Side-chain substitutions in a minibinder for a YmaF family protein

The target, a YmaF family protein from a Clostridiaceae bacterium (possibly one domain of it): MYRHTHYFKVDSKIVRGHFHHVTGYTEYVIGTESFHFHLYIGISTYTDHTHNYSGITGLPIKSENGHYHKIQGMLECAAEHEHKFKGYTSEEISYTKGKETREAFI

The starting minibinder, 83 residues long: QSKRSFFNLFRLVIYRGNSEKMREFPKEVMIEANIEAESEEEAIEIIKRTLDRRGVSYRQLSKNKIRVYFEGGREFTFQVLAN

This is the structural model for those sequences.
């Protein structure tokens, strides 16, 4: 399995008449091809305020062209409220020209 | 007559809360997934081997729960349940 990340763009639940985009890239893979996770951390997009978030993805879900992961969690409390979010990442994105060896992930 | 191997399907749940009590099943499940293993103990060992390969620290909380410590103070409980 090659070293990779995933893009995500998820809209949070609406709370107090607004929502935020949860957008970013996961960190690199932890695990093996069939059994791995990605951490993520960020700051939701804005209007008058932002929320911090962090989390861990689910296990890989196979797709026609690769795999993707479920993400879900809570935007941390800010301005006296929180938002839940739930969604999925893109398929994997490899950033290295040429292939990395499988040994890099054992 | 030969016996066939039997595999059991277990659930992996991952959540932020830290609970060693049987009744404190988490309200904020991050992710659920399935693991094929012969027992809960084997499923936990599969997870530990994966974490060991990446140098990720963890602590056994109970027979079927580990607390996992990632960089940046990010911690989760990984719990294996029977289906």
């Amino acid at each position: 399995m090659y070293r990779h990340t995933h893009y995500f763009k998820v809209d949070s639940k609406i709370v107090r008449g607004h929502f935020h985009h949860v957008t970013g890239y996961t960190e690199y893979v932890i695990g093996t091809e069939s059994f791995h996770f990605h951490l993520y951390i960020g700051i939701s997009t804005y209007t008058d305020h932002t929320h911090n978030y962090s989390g861990i993805t689910g296990l890989p879900i196979k797709s026609e062209n690769g795999h993707y992961h479920k993400i879900q969690g809570m935007l941390e409390c800010a301005a006296e409220h929180e938002h839940k979010f739930k969604g999925y990442t893109s398929e994997e994105i490899s950033y290295t020209k040429g292939k990395e060896t499988r040994e890099a992930f054992i | 007559q030969s016996k066939r191997s039997f595999f059991n399907l277990f659930r992996l749940v991952i959540y932020r809360g830290n609970s060693e009590k049987m009744r404190e099943f988490p309200k904020e499940v991050m992710i659920e997934a399935n693991i094929e293993a012969e027992s809960e103990e084997e499923a936990i060992e599969i997870i530990k081997r994966t974490l060991d390969r990446r140098g990720v620290s963890y602590r056994q909380l109970s027979k079927n729960k580990i607390r996992v410590y990632f960089e940046g103070g990010r911690e989760f409980t990984f719990q294996v349940l029977a289906n």

The site comprises target strand residues 39–41, 54–56 and 72–74, with nearby loops bearing Glu27, Ile30, Gly31, Phe35, Phe37 and Gly58. Every structure and binding outcome described here is computed rather than measured. Each candidate carries binder substitutions in the parent sequence, the best design so far, and replaces it only if predicted to bind better.

1. Judged against the parent sequence, Ile14Val + Ile31Thr + Phe70Leu + Phe76Met has a looser predicted hold on the target. No reliable pose emerges. All four strand side chains shrink, and three originally meet target Ile56, so thinner hydrophobic packing is a plausible cause.

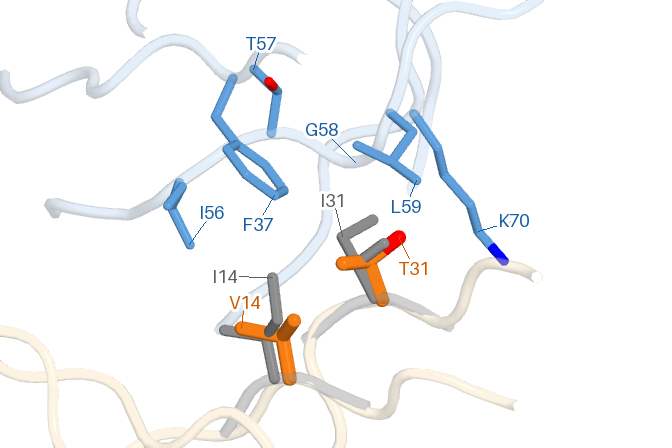
Ile31Thr and Ile14Val, overlaid on the parent pose near target Phe37, Ile56 and Gly58, with old side chains gray, new ones orange and target residues blue. Here and below, any dashes link polar atoms that lie close in one sampled model; the description keeps to bonds found in a majority of the models.

2. For Phe70Ile + Phe78Leu, predicted binding is lower, and the binder's placement is uncertain. Binder Phe70 ordinarily covers target Ile30, Leu39 and Ile56, while Phe78 meets target Phe37 and Ile56. Smaller aliphatic groups may not span this surface.

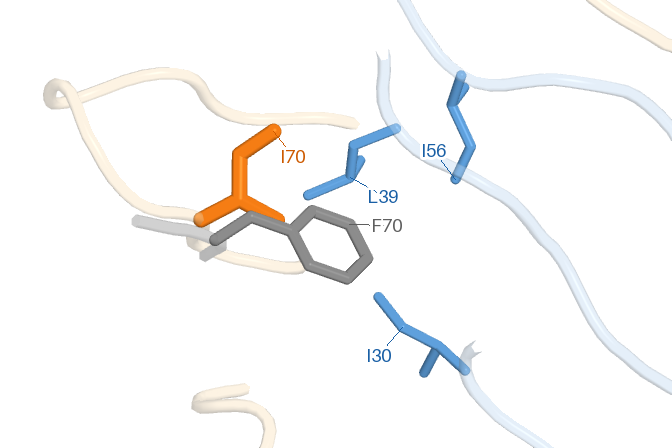
Phe70Ile, overlaid on the parent pose beside target Ile30, Leu39 and Ile56.

3. Introduced alone, Phe76Val loosens modelled binding, leaving no dependable pose. The binder's ring lies against target Gly55 and Ile56. Glycine leaves the backbone exposed for a flat group to cover, and valine is probably too short to do so.

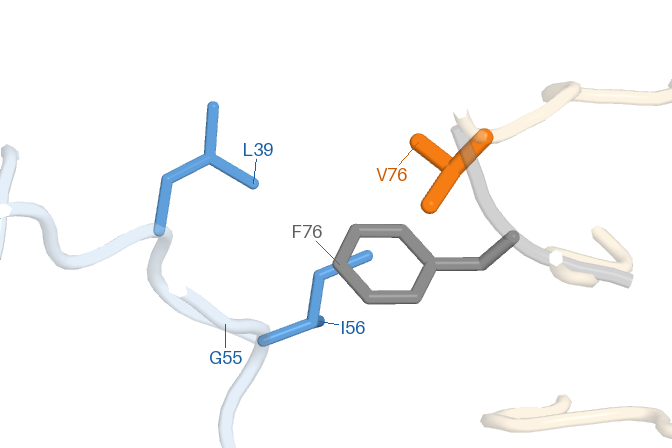
Phe76Val beside target Leu39, Gly55 and Ile56.

4. The Ile47Glu + Phe78Leu candidate is expected to hold the target less firmly and cannot be placed with confidence. Binder Ile47, on the first helix, rests against target Phe35, an unpromising neighbour for a carboxylate. The ring removed at binder position 78 could matter equally.

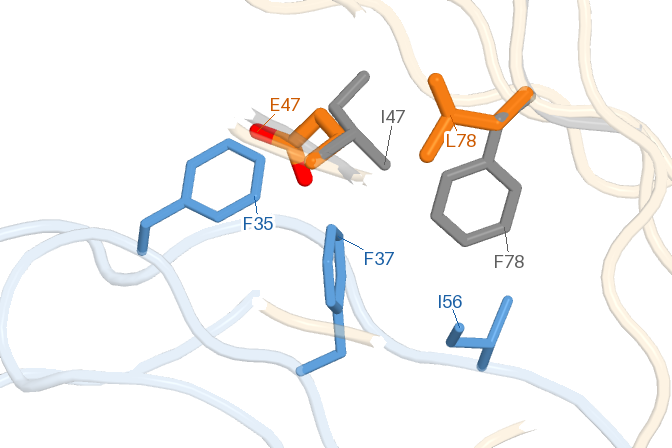
Ile47Glu and Phe78Leu, overlaid on the parent pose near target Phe35, Phe37 and Ile56.

5. With Ile14Tyr + Phe76Ile, computed binding falls, and the pose is unresolved. Tyrosine may crowd the space where binder Ile14 meets target Phe37 and Ile56, although losing the binder's Phe76 ring might suffice, as in candidate 3.

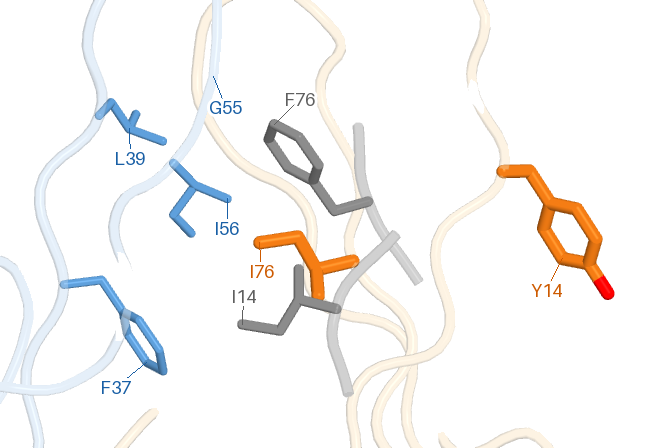
Phe76Ile and Ile14Tyr, overlaid on the parent pose near target Phe37, Gly55 and Ile56.

6. Engineered into the parent sequence, Arg16Pro + Ile31Ala + Ile47Val + Phe78Tyr weakens predicted binding and gives no trustworthy complex. Proline cannot donate the hydrogen bonds that binder Arg16 makes to target Ser54. The other substitutions trim two hydrophobic contacts and add a hydroxyl to a third, so the cause remains open.

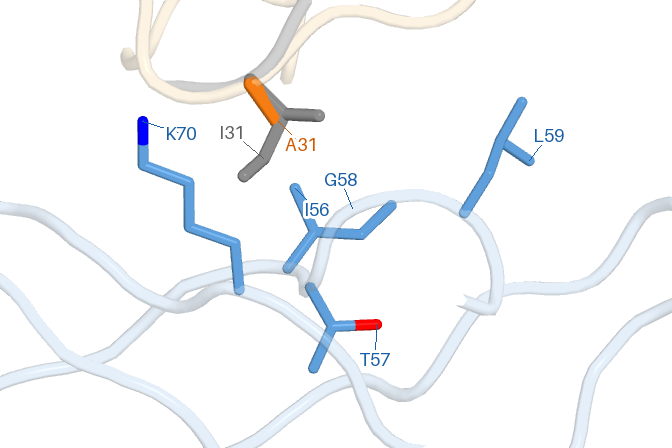
Ile31Ala, overlaid on the parent pose near target Thr57, Gly58 and Lys70.

7. Relative to the parent sequence, Ile14Ala + Phe76Leu has a looser modelled grip, without a settled pose. Both original side chains touch target Ile56, and shrinking them together may leave it poorly covered.

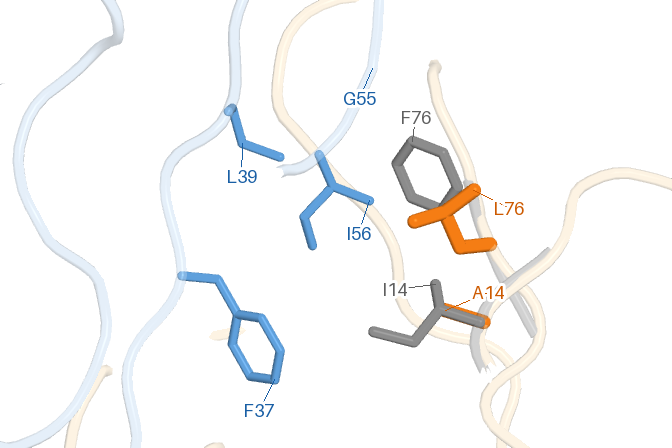
Phe76Leu and Ile14Ala, overlaid on the parent pose near target Phe37, Gly55 and Ile56.

8. For Ile14Arg + Glu28Asp + Arg54Ile + Val56Ile, expected binding is lower, and no placement is reliable. In the parent, binder Glu28 only grazes target Met74, binder Val56 has no lasting contact, and binder Arg54 meets target Ile30. The charge introduced at position 14, facing target Phe37 and Ile56, is one suspect.

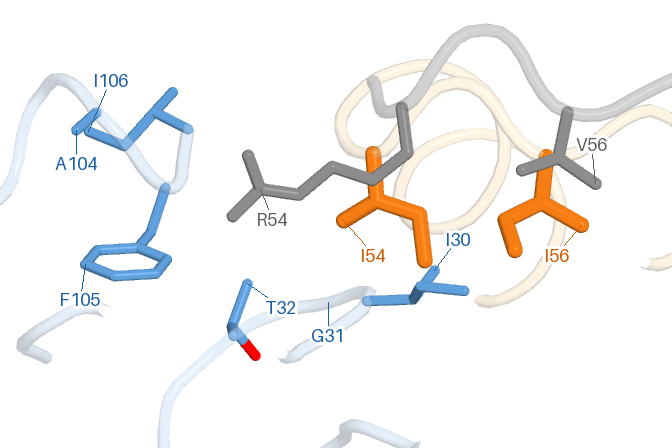
Arg54Ile and Val56Ile, overlaid on the parent pose near target Ile30, Gly31 and Ile106.

9. The combination Ile14Asp + Arg16Lys + Asn34Ala + Thr50Val loosens computed binding, and the complex is poorly defined. Aspartate may be costly to bury at hydrophobic position 14. Its effect cannot be separated from the binder changes facing target Ser54, Leu59 and Phe35.

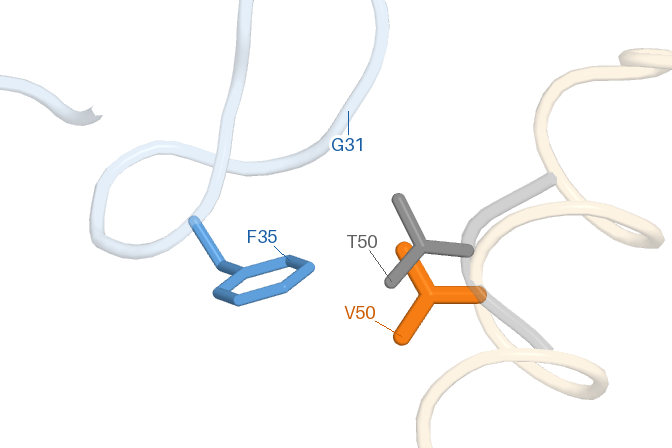
Thr50Val, overlaid on the parent pose near target Gly31 and Phe35.

10. The predicted hold of Val29Ser + Ile47Thr + Arg74Lys + Phe78Trp is weaker than the parent's, with no credible pose. Binder Arg74 forms a salt bridge with target Glu27 and lies against target Leu39 and Ser54. Lysine retains the charge but lacks the flat guanidinium group, which may matter, as may the altered packing at target Phe35 and Phe37.

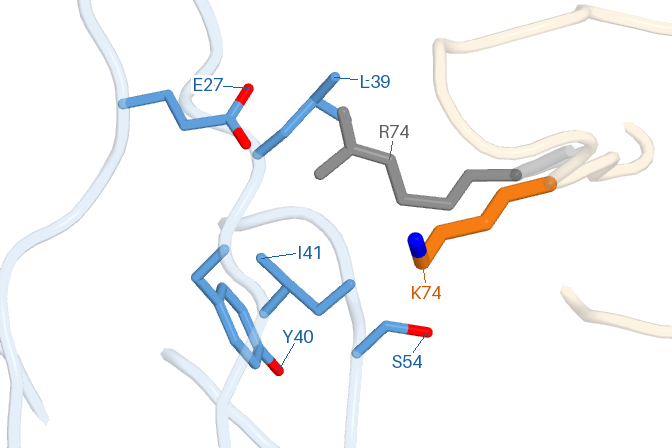
Arg74Lys, overlaid on the parent pose near target Glu27, Leu39 and Ser54.

11. For Arg54Gln, predicted binding is much higher. On the binder's first helix, glutamine keeps arginine's contact with target Ile30 and adds one with target Gly31. A shorter, neutral, polar side chain seems to fit this loop better, though the added contact hardly explains so large a gain. This candidate becomes the parent sequence.

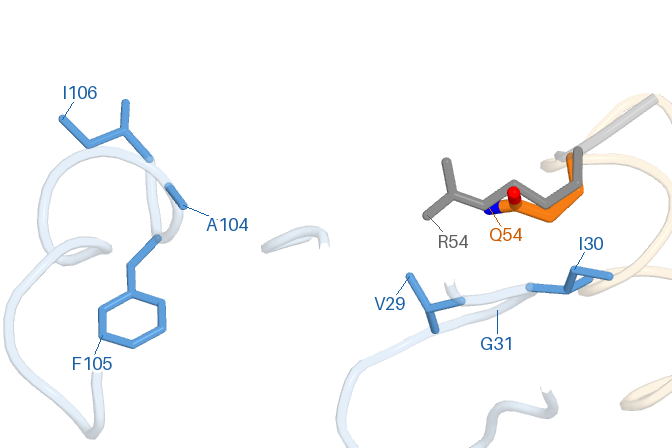
Arg54Gln beside target Val29, Ile30 and Gly31.

12. Added to that parent, Arg16Lys + Ile31Val tightens modelled binding. Lysine preserves the hydrogen bonds to target Ser54, including the one to its backbone. Valine keeps target Gly58 and exchanges target Thr57, Lys70 and Ile71 for Ile56, perhaps seating the binder's second strand more snugly. Neither substitution is isolated, and both are carried forward.

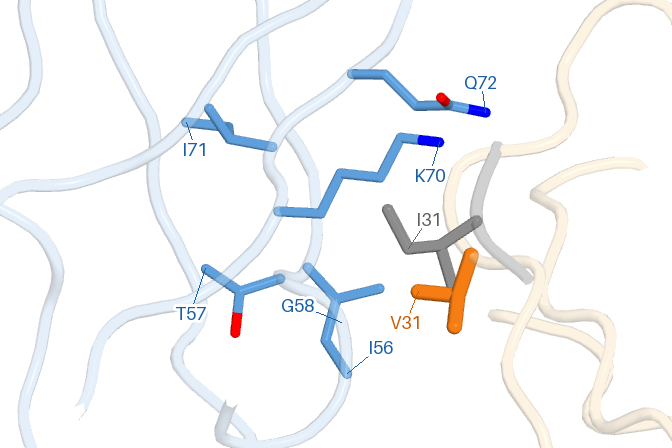
Ile31Val near target Ile56, Thr57, Gly58 and Lys70.

13. Against the updated parent sequence, Met30Gln has a looser computed hold. Binder Met30 now lies across target Gly55 and Ile56, whereas glutamine makes a hydrogen bond to the backbone of target Ile56. The bond apparently does not repay the lost nonpolar packing, and methionine stays.

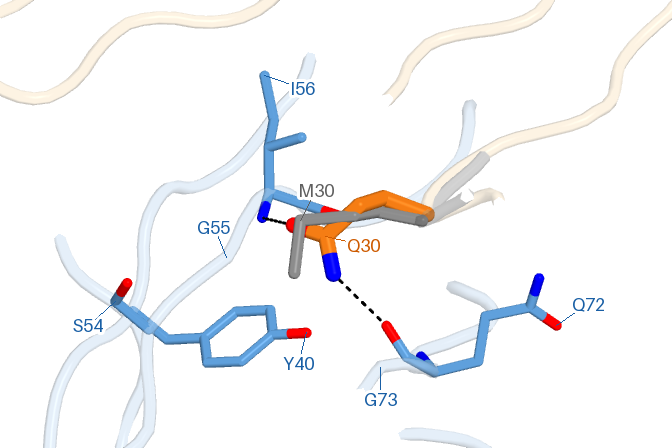
Met30Gln near target Gly55, Ile56 and Gln72.

14. With Val31Ile + Thr50Val, expected binding is far lower. Isoleucine returns to target Thr57 and Lys70, keeping Gly58 but releasing Ile56. At binder position 50, valine touches target Phe35 as threonine does, though without a hydroxyl. These modest changes do not account for the size of the drop, and either substitution could be responsible.

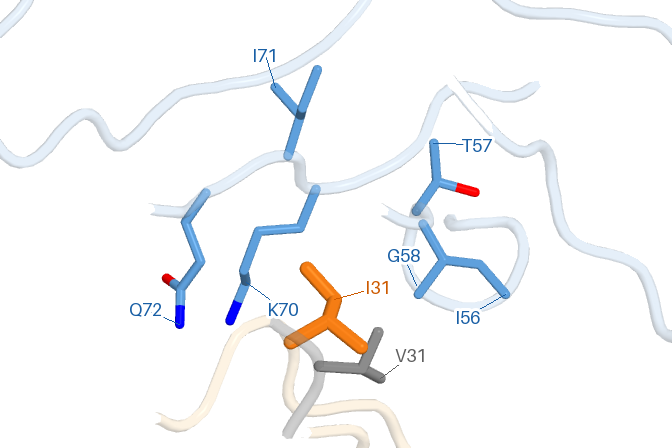
Val31Ile near target Ile56, Thr57, Gly58 and Lys70.

15. Built into the parent sequence, Ala37Phe + Ile46Val + Gln54His + Gly72Arg strengthens predicted binding. Two binder loop positions without steady contacts now reach the target: position 37 meets Phe35, and position 72 meets Ile41. Binder Val46 retains target Phe35, while His54 keeps target Ile30 and hydrogen-bonds to the backbone of target Gly31. Elsewhere, binder Glu28, Thr50 and Arg74 gain target Met74, Ile30 and Ile41 respectively, while binder Val31, Ile35 and Phe76 release target Ile56, Phe35 and Leu39. The additions presumably outweigh the losses, and all four substitutions are retained, with none credited alone.

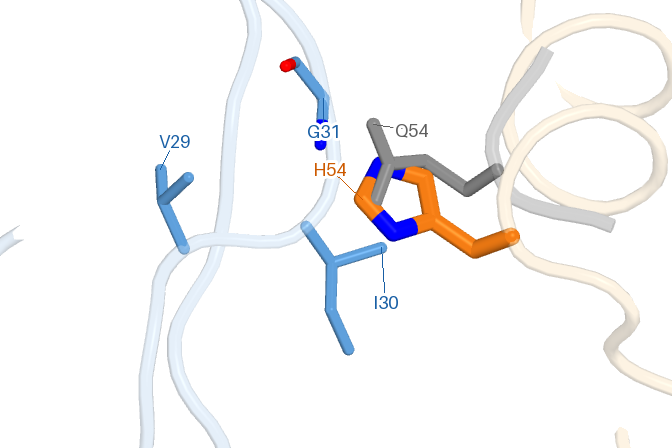
Gln54His beside target Val29, Ile30 and Gly31.

16. Compared with that parent, Val29Thr + Met30Ser + His54Ile + Phe78Trp is modelled to hold the target more loosely. The pose shifts, and the backbone hydrogen bond to target Gln72 passes from binder residue 29 to Lys27 and Glu28. Binder Ser30 leaves target Gly55 and Ile56, and binder Ile54 touches target Gly31 without a hydrogen bond. Binder Trp78 trades target Ile56 for Phe35, while binder Leu12 and Ile14 lose target Phe37. Disrupted central packing probably contributes, and the parent stands.

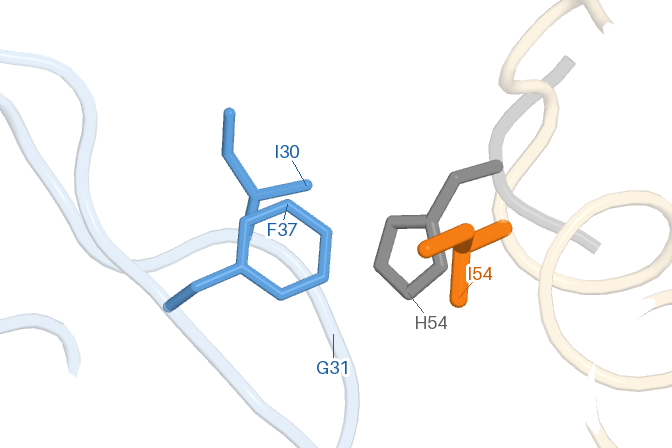
His54Ile near target Ile30, Gly31 and Phe37, with the parent binder overlaid on the new pose.

The best design is candidate 15, which has a confidently modelled interface and is predicted to bind far better than the start. It carries Arg16Lys + Ile31Val + Ala37Phe + Ile46Val + Arg54His + Gly72Arg.

Its sequence is: QSKRSFFNLFRLVIYKGNSEKMREFPKEVMVEANIEFESEEEAIEVIKRTLDRHGVSYRQLSKNKIRVYFERGREFTFQVLAN

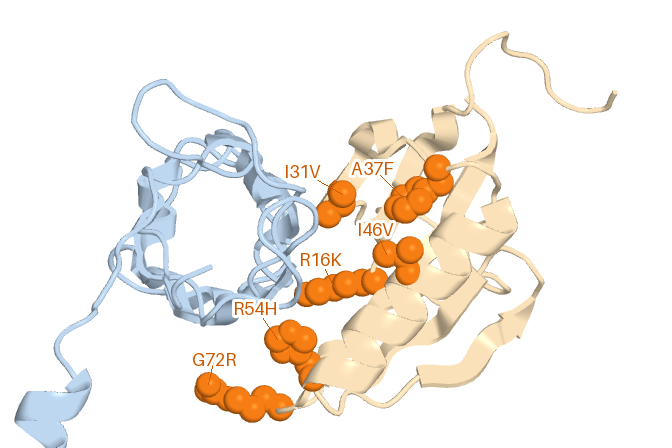
The final complex, with the target pale blue, the binder pale orange and side chains that differ from the start as orange spheres.

The predictions favor a broad hydrophobic face. Binder Phe70, Phe76, Phe78 and Met30 surround target Ile56, binder Leu12 and Ile14 cover target Phe37, and binder Phe37, Val46 and Ile47 gather around target Phe35. Binder Val31 offers a compact group to target Gly58. Around this face, the preferred designs place a neutral polar residue, glutamine or histidine, at binder position 54, beside target Ile30 and Gly31. They also keep a hydrogen-bond donor at position 16 for target Ser54, a backbone bond from position 29 to target Gln72, and Arg74 paired with target Glu27. The final design adds Arg72 against target Ile41.

Single substitutions argue against shrinking binder Phe76, making Met30 polar or keeping arginine at position 54. More tentatively, because the evidence comes from combinations, the predictions disfavor charges at binder positions 14 and 47, replacing Phe70 or Phe78, and pairing Ile31 with Val50.